Designing a nanobody against RNA polymerase subunit epsilon

The surface this nanobody covers is a patch of beta strands with adjoining helices and loops, where nonpolar side chains lie among charged ones. It belongs to DNA-directed RNA polymerase subunit epsilon from Lactobacillaceae. All structures and binding effects here are computed, and only experiments could confirm them.

Target sequence: MIYKVLYQPNPQENPKRESTKSLYLNANTEAEVRDLIRDNTSYTVEYIQPLAGKHLEFEQKEPGFKITEFK

Starting nanobody: EVQVVESGGGLVQPGGSLRLSCAASGFPGPFSDFIVGWYRQAPGNQHERVAIIFPDGSTKYPDSVKGRFTISRDNAKNTGYLQMNSLKSEDTAVYYCATEGFYRGYGGGEYWGQGTQVTVSS

Backbone model:
């Protein structure tokens, strides 16, 4: 399942609007997504949601779409 | 055309309360799929995020306002809210509502209101 993750790349007490970024992960559960981010990055996760159906199709068509892979 | 309009700002004494509203219209999808954030800017400072609410209803606040500010939304009315309690002079700023579709398929735009002034002074 593809998850869209909103995150802050630098740990900060007060995130700035322009510092919020997104990435996409293939995982089985939200818990696995959190583990992958914790184990492979110093990012602060803001929000996680799975993509499915027409939303996934449209998201995949946008320029710059890619699945982040660790290791 | 997407429109975002803030209201509810004004002059209030320290310790007082205000409730800001963020009326939105013209979105390419349901408001429930949009992220709503409240930002403030005082003269000479950068924008600071003071609250954010995500499509699942979860929220985040910086320590400077945690426990005093509450973001909420009414998806049926396409409206976001910021309840501000125990206001302090350092909360004086222009407050902006910003909305962004969670899915990039909605065009990926971020929409800001014109801002509403909040002044906390005795």
């Amino acid at each position: 399942m593809i998850y869209k993750v909103l995150y802050q790349p630098n740990p900060q007490e007060n995130p700035k609007r322009e510092s919020t970024k997104s990435l996409y992960l293939n995982a089985n559960t939200e818990a696995e997504v959190r583990d992958l981010i914790r184990d492979n990055t110093s990012y602060t996760v803001e929000y996680i949601q799975p993509l499915a159906g027409k939303h996934l199709e449209f998201e995949q068509k946008e320029p710059g779409f890619k699945i982040t892979e660790f290791k | 055309e997407v429109q975002v309009v803030e209201s509810g700002g004004g002059l209030v004494q320290p310790g007082g309360s205000l409730r800001l509203s963020c009326a939105a219209s013209g979105f390419p999808g349901p408001f429930s799929d949009f992220i709503v954030g409240w930002y403030r800017q005082a003269p000479g400072n950068q924008h600071e995020r003071v609250a954010i609410i995500f499509p699942d209803g979860s929220t985040k606040y910086p320590d400077s306002v945690k426990g005093r500010f509450t973001i909420s939304r009414d998806n049926a009315k396409n409206t976001g809210y910021l309840q501000m309690n125990s206001l302090k002079s350092e909360d004086t700023a222009v407050y902006y509502c910003a909305t962004e579709g969670f899915y990039r398929g909605y065009g990926g735009g971020e929409y800001w209101g014109q801002g509403t002034q909040v002044t906390v002074s005795s």

Numbering runs sequentially along each chain and follows no antibody scheme. At the start, the binder's CDR2 loop lies across target strand residues Leu6, Glu46 and Tyr47. Its CDR3 loop reaches from the strands to the helix carrying target His55 and Glu59, while its framework meets target Asn14, Arg17 and Glu46. Each new design is made from, and compared with, the best so far, called the working design.

1. What do p.Lys60Ala in CDR2 and p.Glu100Met in CDR3 do together? Prediction: computed binding goes down sharply, and neither edit is kept. Binder Lys60 rests against target Glu46, while binder Glu100 has no steady partner. The variant cannot be placed reliably on the target. Losing a long, positive side chain beside an acid may matter, but the two edits cannot be separated.

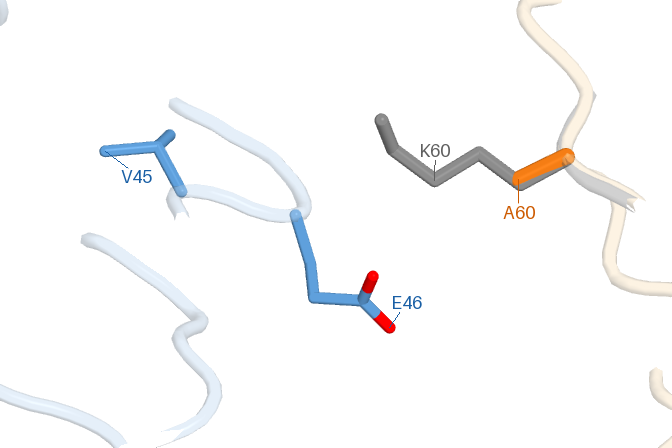
The p.Lys60Ala variant is laid onto the earlier pose near target Val45 and Glu46, with the old side chain gray, the new one orange and target residues blue. In every panel, a dashed line is a polar contact in that particular model; a bond that most other predictions lack is treated as absent in the text.

2. How does the binder fare with p.Asp56Ile in CDR2 and p.Phe102Thr in CDR3? Prediction: it underperforms in silico, so the starting sequence stays. Binder Asp56 touches target Tyr47 and shares a backbone hydrogen bond with it. Binder Phe102 nestles among target Lys4, Leu6, Tyr47 and Gln49, with a backbone hydrogen bond to Lys4. Threonine would probably fill less of that space, though the variant gives no dependable pose and either edit could be responsible.

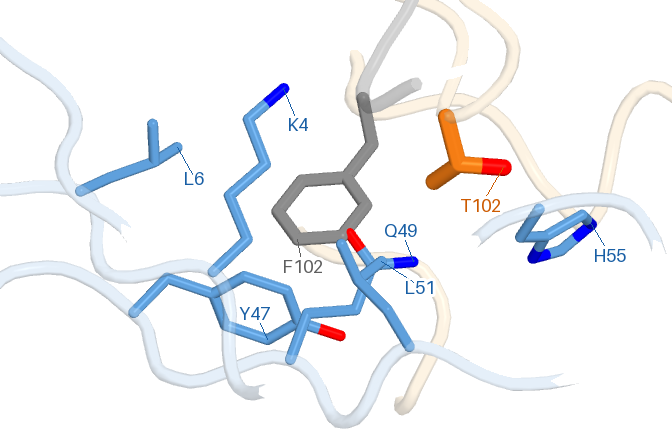
The p.Phe102Thr edit is shown with target Lys4, Leu6, Tyr47 and Gln49.

3. What follows from p.Asp56Asn in CDR2 with p.Glu100Trp in CDR3? Prediction: the modelled interface improves, and both edits enter the working design. Asn56 holds target Tyr47 just as aspartate does. Trp100 lies against target Arg17, giving this position a steady contact that glutamate lacks. Broad aromatic rings pair well with arginine's flat, positive group, which could explain the gain, but removing two negative charges may also contribute.

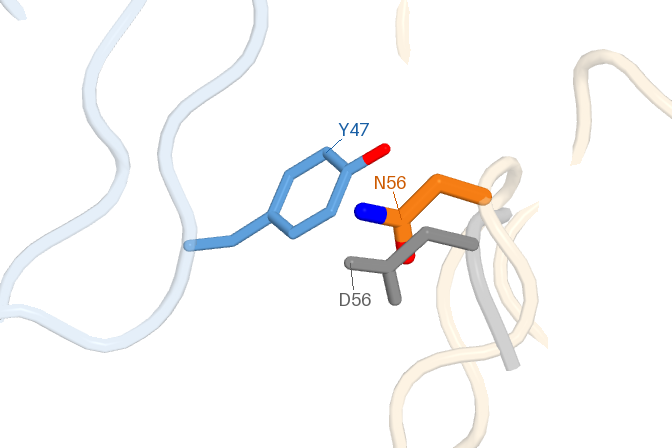
The p.Asp56Asn edit appears beside target Tyr47.

4. What does p.Gly105His do in CDR3? Prediction: it is expected to enhance affinity and is carried forward. Glycine only grazes target Phe58 and Glu62. Histidine settles against both of them and Glu59, hydrogen bonds to target His55, and has a backbone hydrogen bond to Glu59. A polar ring seems well suited to this mixed aromatic and acidic surface.

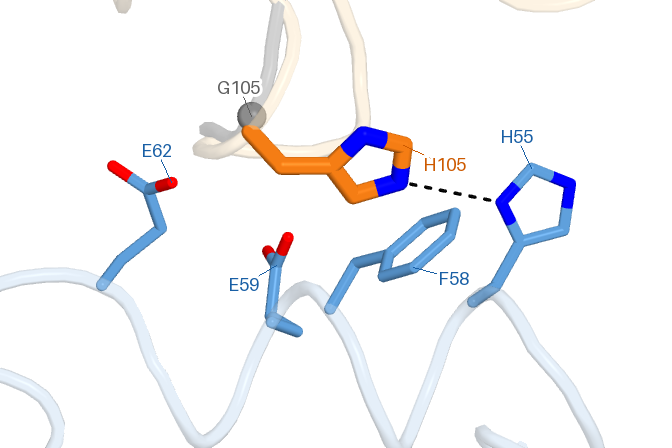
Target His55, Phe58, Glu59 and Glu62 are drawn around p.Gly105His.

5. How do the CDR3 edits p.Phe102Trp and p.His105Arg work as a pair? Prediction: the design underperforms badly in silico and is set aside. Phe102's fit against the target strands and His105's bonds to the helix give way to a complex too uncertain to read. Both replacements are larger, so crowding is plausible at either site.

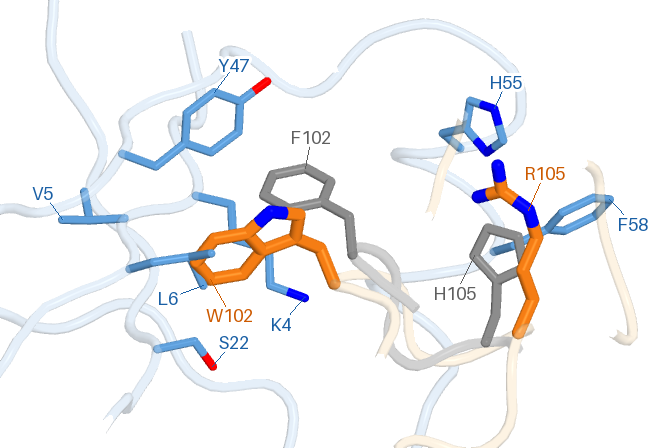
The variant with p.Phe102Trp and p.His105Arg is laid onto the earlier pose, near target Lys4, Leu6, Tyr47, His55 and Phe58.

6. What is the effect of p.Lys60Leu in CDR2? Prediction: computed binding is about the same, and the working design keeps lysine. Leucine leans on target Glu46 as lysine does, and elsewhere binder Glu110 gains a salt bridge to target Arg17. A positive charge at position 60 therefore looks dispensable here, although the new bridge could be masking a cost.

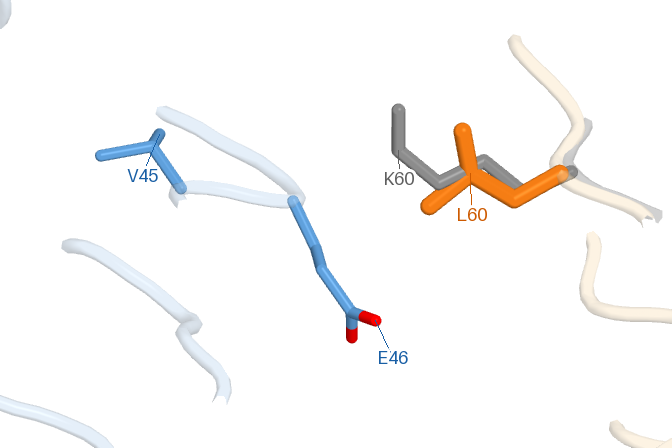
The p.Lys60Leu edit is shown next to target Val45 and Glu46.

7. What happens when p.Asn56Asp and p.His105Gly restore two starting residues? Prediction: the modelled interface deteriorates, so Asn56 and His105 remain. Position 56 keeps the same contacts with target Tyr47. Gly105 loses histidine's hydrogen bonds and merely brushes target Phe58, Glu59 and Glu62, while binder Tyr103 picks up a hydrogen bond to target His55. Read alongside design 4, this suggests that losing the histidine accounts for at least part of the decline.

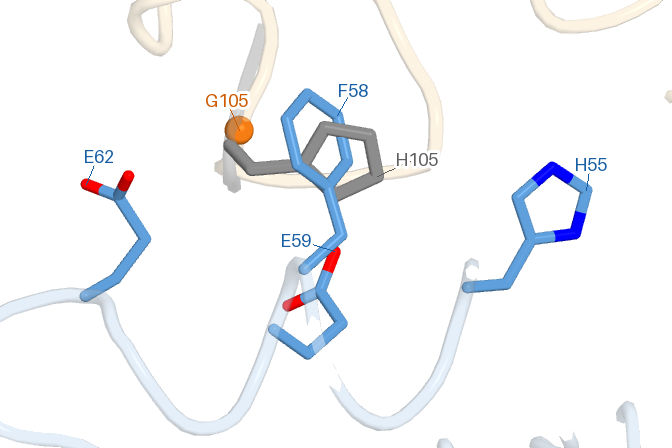
The p.His105Gly edit appears with target His55, Phe58, Glu59 and Glu62.

8. How does CDR3 respond to p.Tyr103Asp? Prediction: the edit is expected to reduce affinity greatly and is dropped. Tyr103 hydrogen bonds to target Gln49 and lays its ring against Leu51, His55 and Glu59. With aspartate, no convincing binding arrangement emerges. A short acid probably gives up the ring's packing while bringing negative charge toward target Glu59.

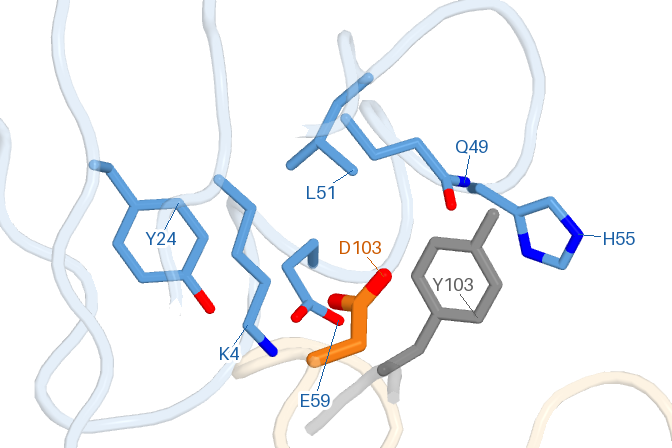
The p.Tyr103Asp variant is overlaid on the earlier pose with target Gln49, Leu51, His55 and Glu59.

9. What comes of p.Phe54Ile in CDR2? Prediction: computed binding falls steeply, and phenylalanine stays. Its ring spans target Leu6, Glu46 and Tyr47, whereas the isoleucine variant has no trustworthy placement. Both residues are hydrophobic, so these strands seem to need the reach or flat shape of the ring as well.

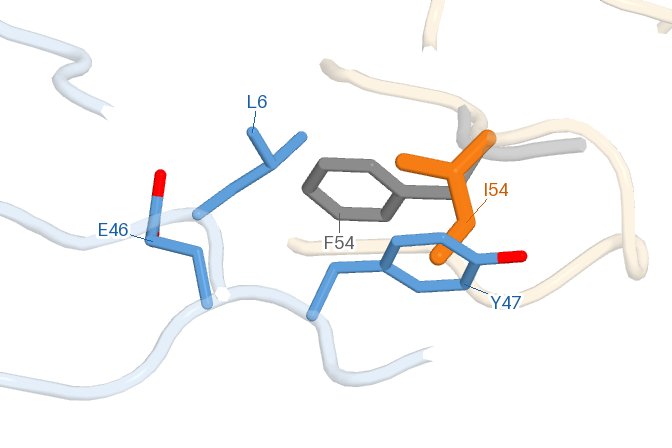
The p.Phe54Ile variant is laid onto the earlier pose beside target Leu6, Glu46 and Tyr47.

10. What does p.Phe102His change in CDR3? Prediction: it is expected to hurt binding severely and is not kept. Phenylalanine sits among target Lys4, Leu6, Tyr47 and Gln49, but where the histidine variant would bind is unclear. Histidine is aromatic too, yet smaller and more polar, which probably makes it a poor partner for the nonpolar surface around Leu6.

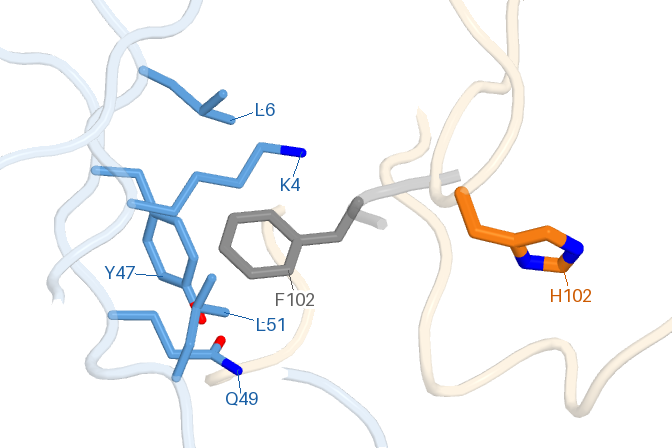
The p.Phe102His variant is superimposed on the earlier pose with target Lys4, Leu6, Tyr47 and Gln49.

11. How do p.Phe102Gly and p.Tyr103Arg fare side by side in CDR3? Prediction: the modelled interface deteriorates drastically, and both are discarded. The two original rings cover the target from Leu6 across to His55, and without them the binder finds no clear seat. Glycine removes a side chain and arginine replaces a ring with a flexible cation, so either could contribute.

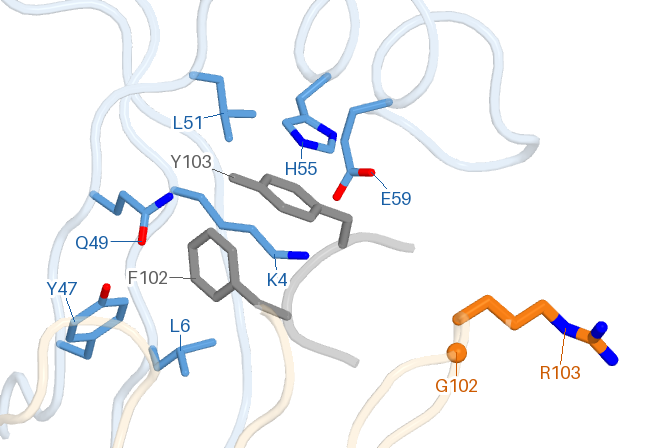
The variant with p.Tyr103Arg and p.Phe102Gly is laid onto the earlier pose, near target Leu6, Tyr47, Gln49 and His55.

12. What results from p.Lys60Arg in CDR2 with p.Arg104Ser in CDR3? Prediction: this design outperforms the working design in silico and replaces it. Arg60 keeps lysine's contact with target Glu46 and adds hydrogen bonds to the backbone of Val45 and Glu46. Ser104 gives up arginine's packing against target Glu59 and Glu62 and its bonds to the backbone of Pro63 and Gly64. It retains the backbone bond to Glu59 and gains a hydrogen bond to target Lys4. Arginine's several donors may suit the target strand, and a neutral serine may sit more comfortably near Lys4, but neither edit is tested alone.

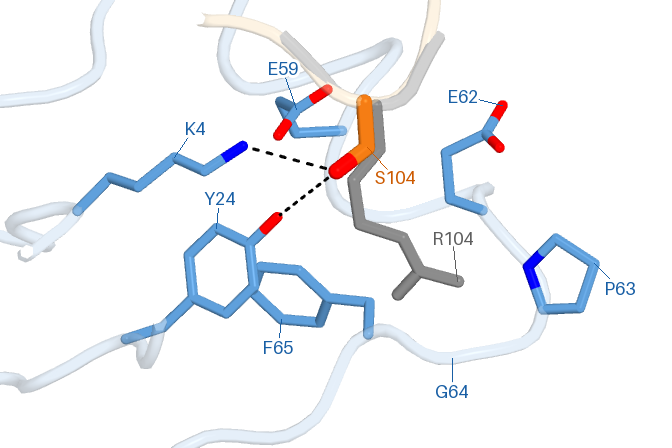
The p.Arg104Ser edit is shown with target Lys4, Glu59, Glu62, Pro63 and Gly64.

13. What do p.Trp100Asp and p.Phe102Gln do in CDR3? Prediction: computed binding goes far down, and neither is adopted. The binder shifts on the target. Asp100 trades tryptophan's contact with target Arg17 for a salt bridge to Lys4, close to the like charge of Glu59. Gln102 leaves phenylalanine's site on the strands and makes a backbone hydrogen bond to target Arg17. Binder Phe54 also loses target Leu6, and the contacts gained in the new pose apparently fail to compensate.

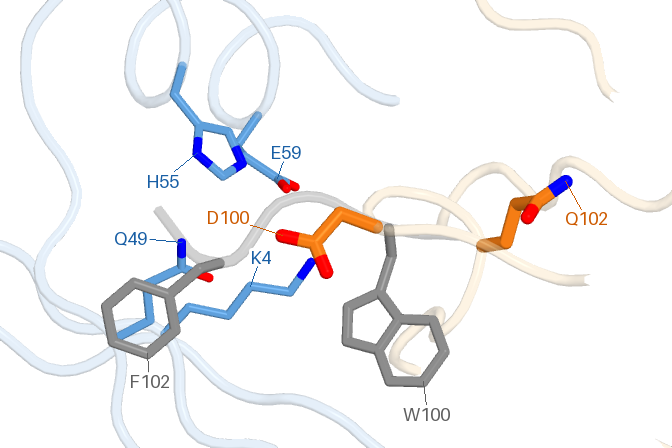
The old binder is laid onto the new pose to show p.Phe102Gln and p.Trp100Asp with target Lys4, Gln49, His55 and Glu59.

14. How does the binder respond to p.Tyr103Phe and p.Tyr106Ser in CDR3? Prediction: it underperforms by a wide margin in silico, so both tyrosines stay. Phe103 still meets target Leu51 and His55 but loses the Gln49 hydrogen bond and the Glu59 contact. Tyr106 only skims target His55, and Ser106 has no lasting contact. Between the edits, binder Ser104 and His105 lose hydrogen bonds to the target, suggesting a wider disturbance of the loop.

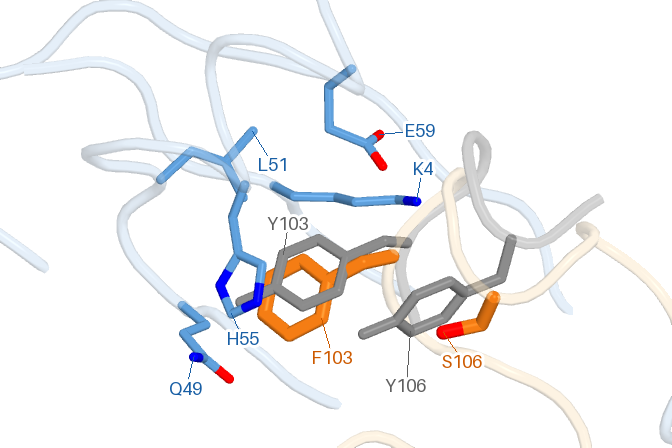
Target Lys4, Gln49, Leu51, His55 and Glu59 accompany p.Tyr103Phe and p.Tyr106Ser.

15. What is the effect of p.Phe102Leu in CDR3? Prediction: it is expected to reduce affinity and is left out. Leucine preserves the backbone hydrogen bond to target Lys4 and touches Tyr47 and Gln49, but no longer presses against Lys4 or Leu6. Binder Tyr103 also loses its bond to Gln49. Leucine costs less than histidine does, perhaps because it stays nonpolar even though it fills the site incompletely.

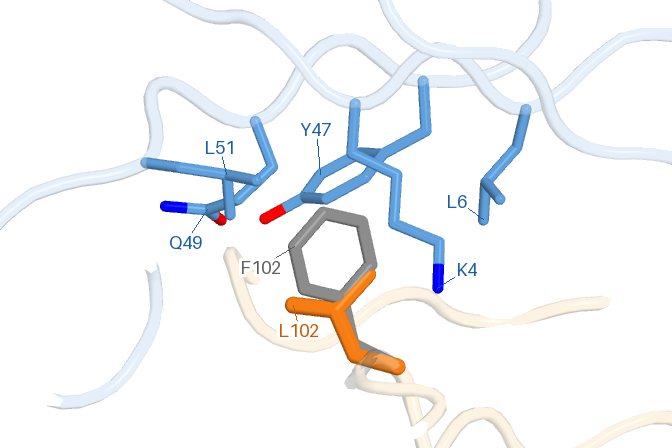
The p.Phe102Leu edit appears among target Lys4, Leu6, Tyr47, Gln49 and Leu51.

16. What does p.Tyr106Ser do alone? Prediction: the modelled interface deteriorates greatly, and Tyr106 is retained. The loss of a glancing contact with target His55 hardly explains this. However, binder Tyr103 loses contact with target Glu59, binder Ser104 its bond to Lys4, and binder His105 its backbone bond to Glu59. Tyr106 may support the shape of CDR3, and this edit could be enough to account for design 14.

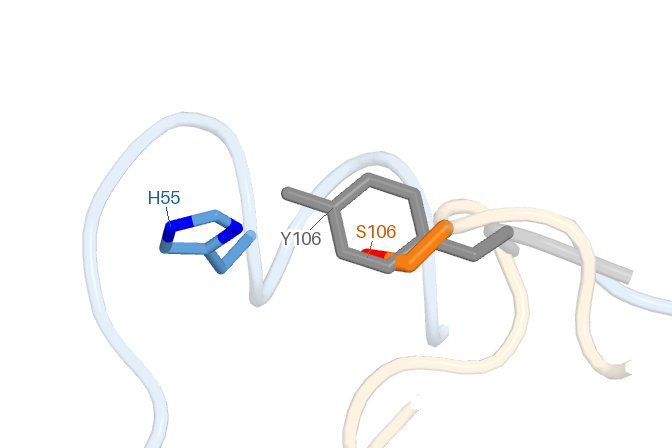
The p.Tyr106Ser edit is drawn with target His55.

17. How do p.Phe102Leu and p.Tyr103Phe combine? Prediction: computed binding drops heavily, and the pair is rejected. Leu102 again misses target Leu6, while Phe103 touches target Gln49, Leu51, His55 and Glu59 without tyrosine's hydrogen bond. Binder Trp100 loses its packing against target Arg17, as does binder His105 against target His55, although framework Arg49 gains a backbone bond to target Pro15. The loss exceeds that of leucine alone, so the two edits may compound each other.

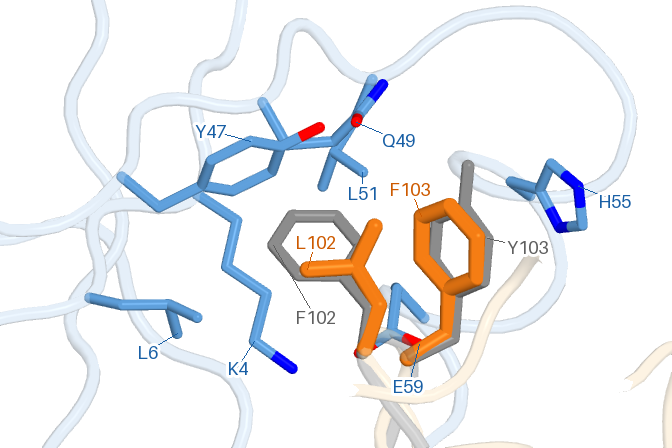
The p.Tyr103Phe and p.Phe102Leu edits are shown with target Leu6, Tyr47, Gln49, Leu51, His55 and Glu59.

18. What does p.Tyr103Phe do by itself? Prediction: computed binding is essentially unchanged, and the working design keeps tyrosine. The hydrogen bond to target Gln49 disappears, but the ring still lies against Leu51, His55 and Glu59. The ring thus seems to do most of the work, although design 17 suggests that the hydroxyl matters more when position 102 fits poorly.

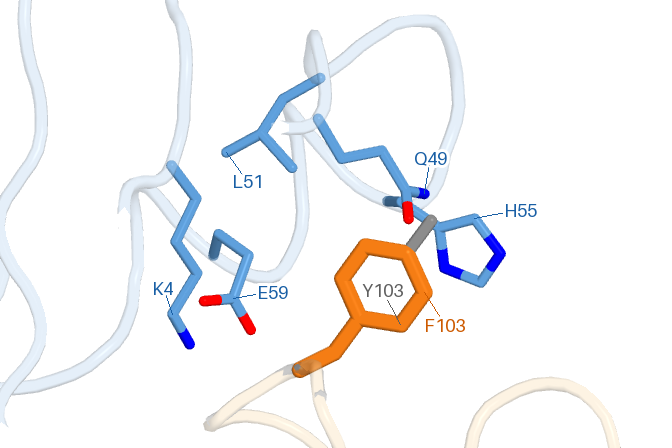
The p.Tyr103Phe edit appears beside target Gln49, Leu51, His55 and Glu59.

19. What follows from p.Tyr103Asn with p.Glu110Arg in CDR3? Prediction: the pair is expected to hurt binding greatly and is not carried forward. Asparagine removes the ring that meets target Leu51, His55 and Glu59. Arginine puts a positive charge where Glu110 lightly contacts target Arg17. No reliable pose results, leaving lost packing and charge repulsion as possible causes.

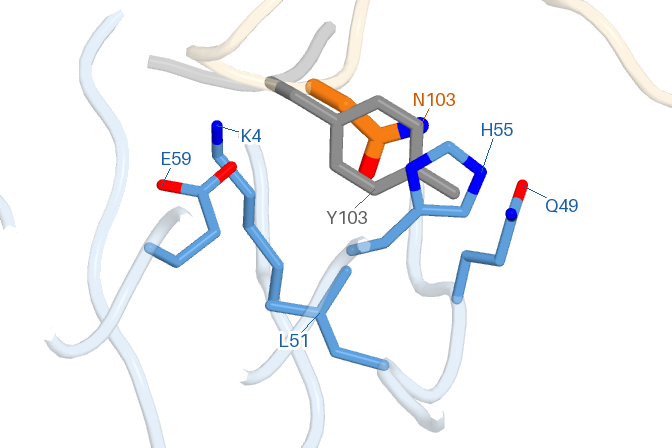
The p.Tyr103Asn edit is drawn with target Gln49, Leu51, His55 and Glu59.

The best design overall is design 12, which carries p.Asp56Asn, p.Lys60Arg, p.Glu100Trp, p.Arg104Ser and p.Gly105His. It far outperforms the starting nanobody in silico, and its interface is predicted with moderate confidence.

Final nanobody: EVQVVESGGGLVQPGGSLRLSCAASGFPGPFSDFIVGWYRQAPGNQHERVAIIFPNGSTRYPDSVKGRFTISRDNAKNTGYLQMNSLKSEDTAVYYCATWGFYSHYGGGEYWGQGTQVTVSS

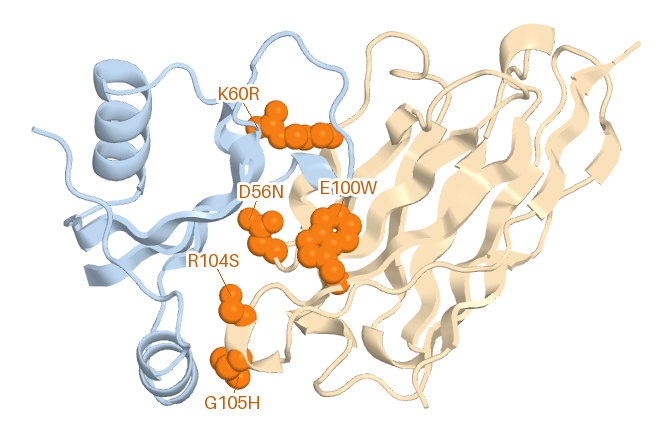
The whole final complex shows the target in pale blue and the binder in pale orange, with side chains that differ from the start as orange spheres.

For this target, the predictions favor an aromatic core. Phenylalanines at binder positions 54 and 102 cover the strands around target Leu6 and Tyr47. Position 103 needs a ring against target Leu51 and His55, with tyrosine or phenylalanine serving as long as Phe102 is present. His105 extends the interface along the target helix, and Tyr106 is worth keeping despite its faint contact, probably because it supports the loop.

Around that core, the predictions favor Asn56 beside target Tyr47 together with Trp100 against target Arg17. They also favor Arg60 bonding to the target backbone together with Ser104 reaching target Lys4. The evidence supports these as pairs, with each member's share unknown.

The changes to avoid are those that shrink the core rings or make them polar: isoleucine at 54, histidine or leucine at 102, aspartate at 103 and serine at 106 each lower computed binding on their own. The favored binder keeps those rings in place and adds packing and hydrogen bonds around them.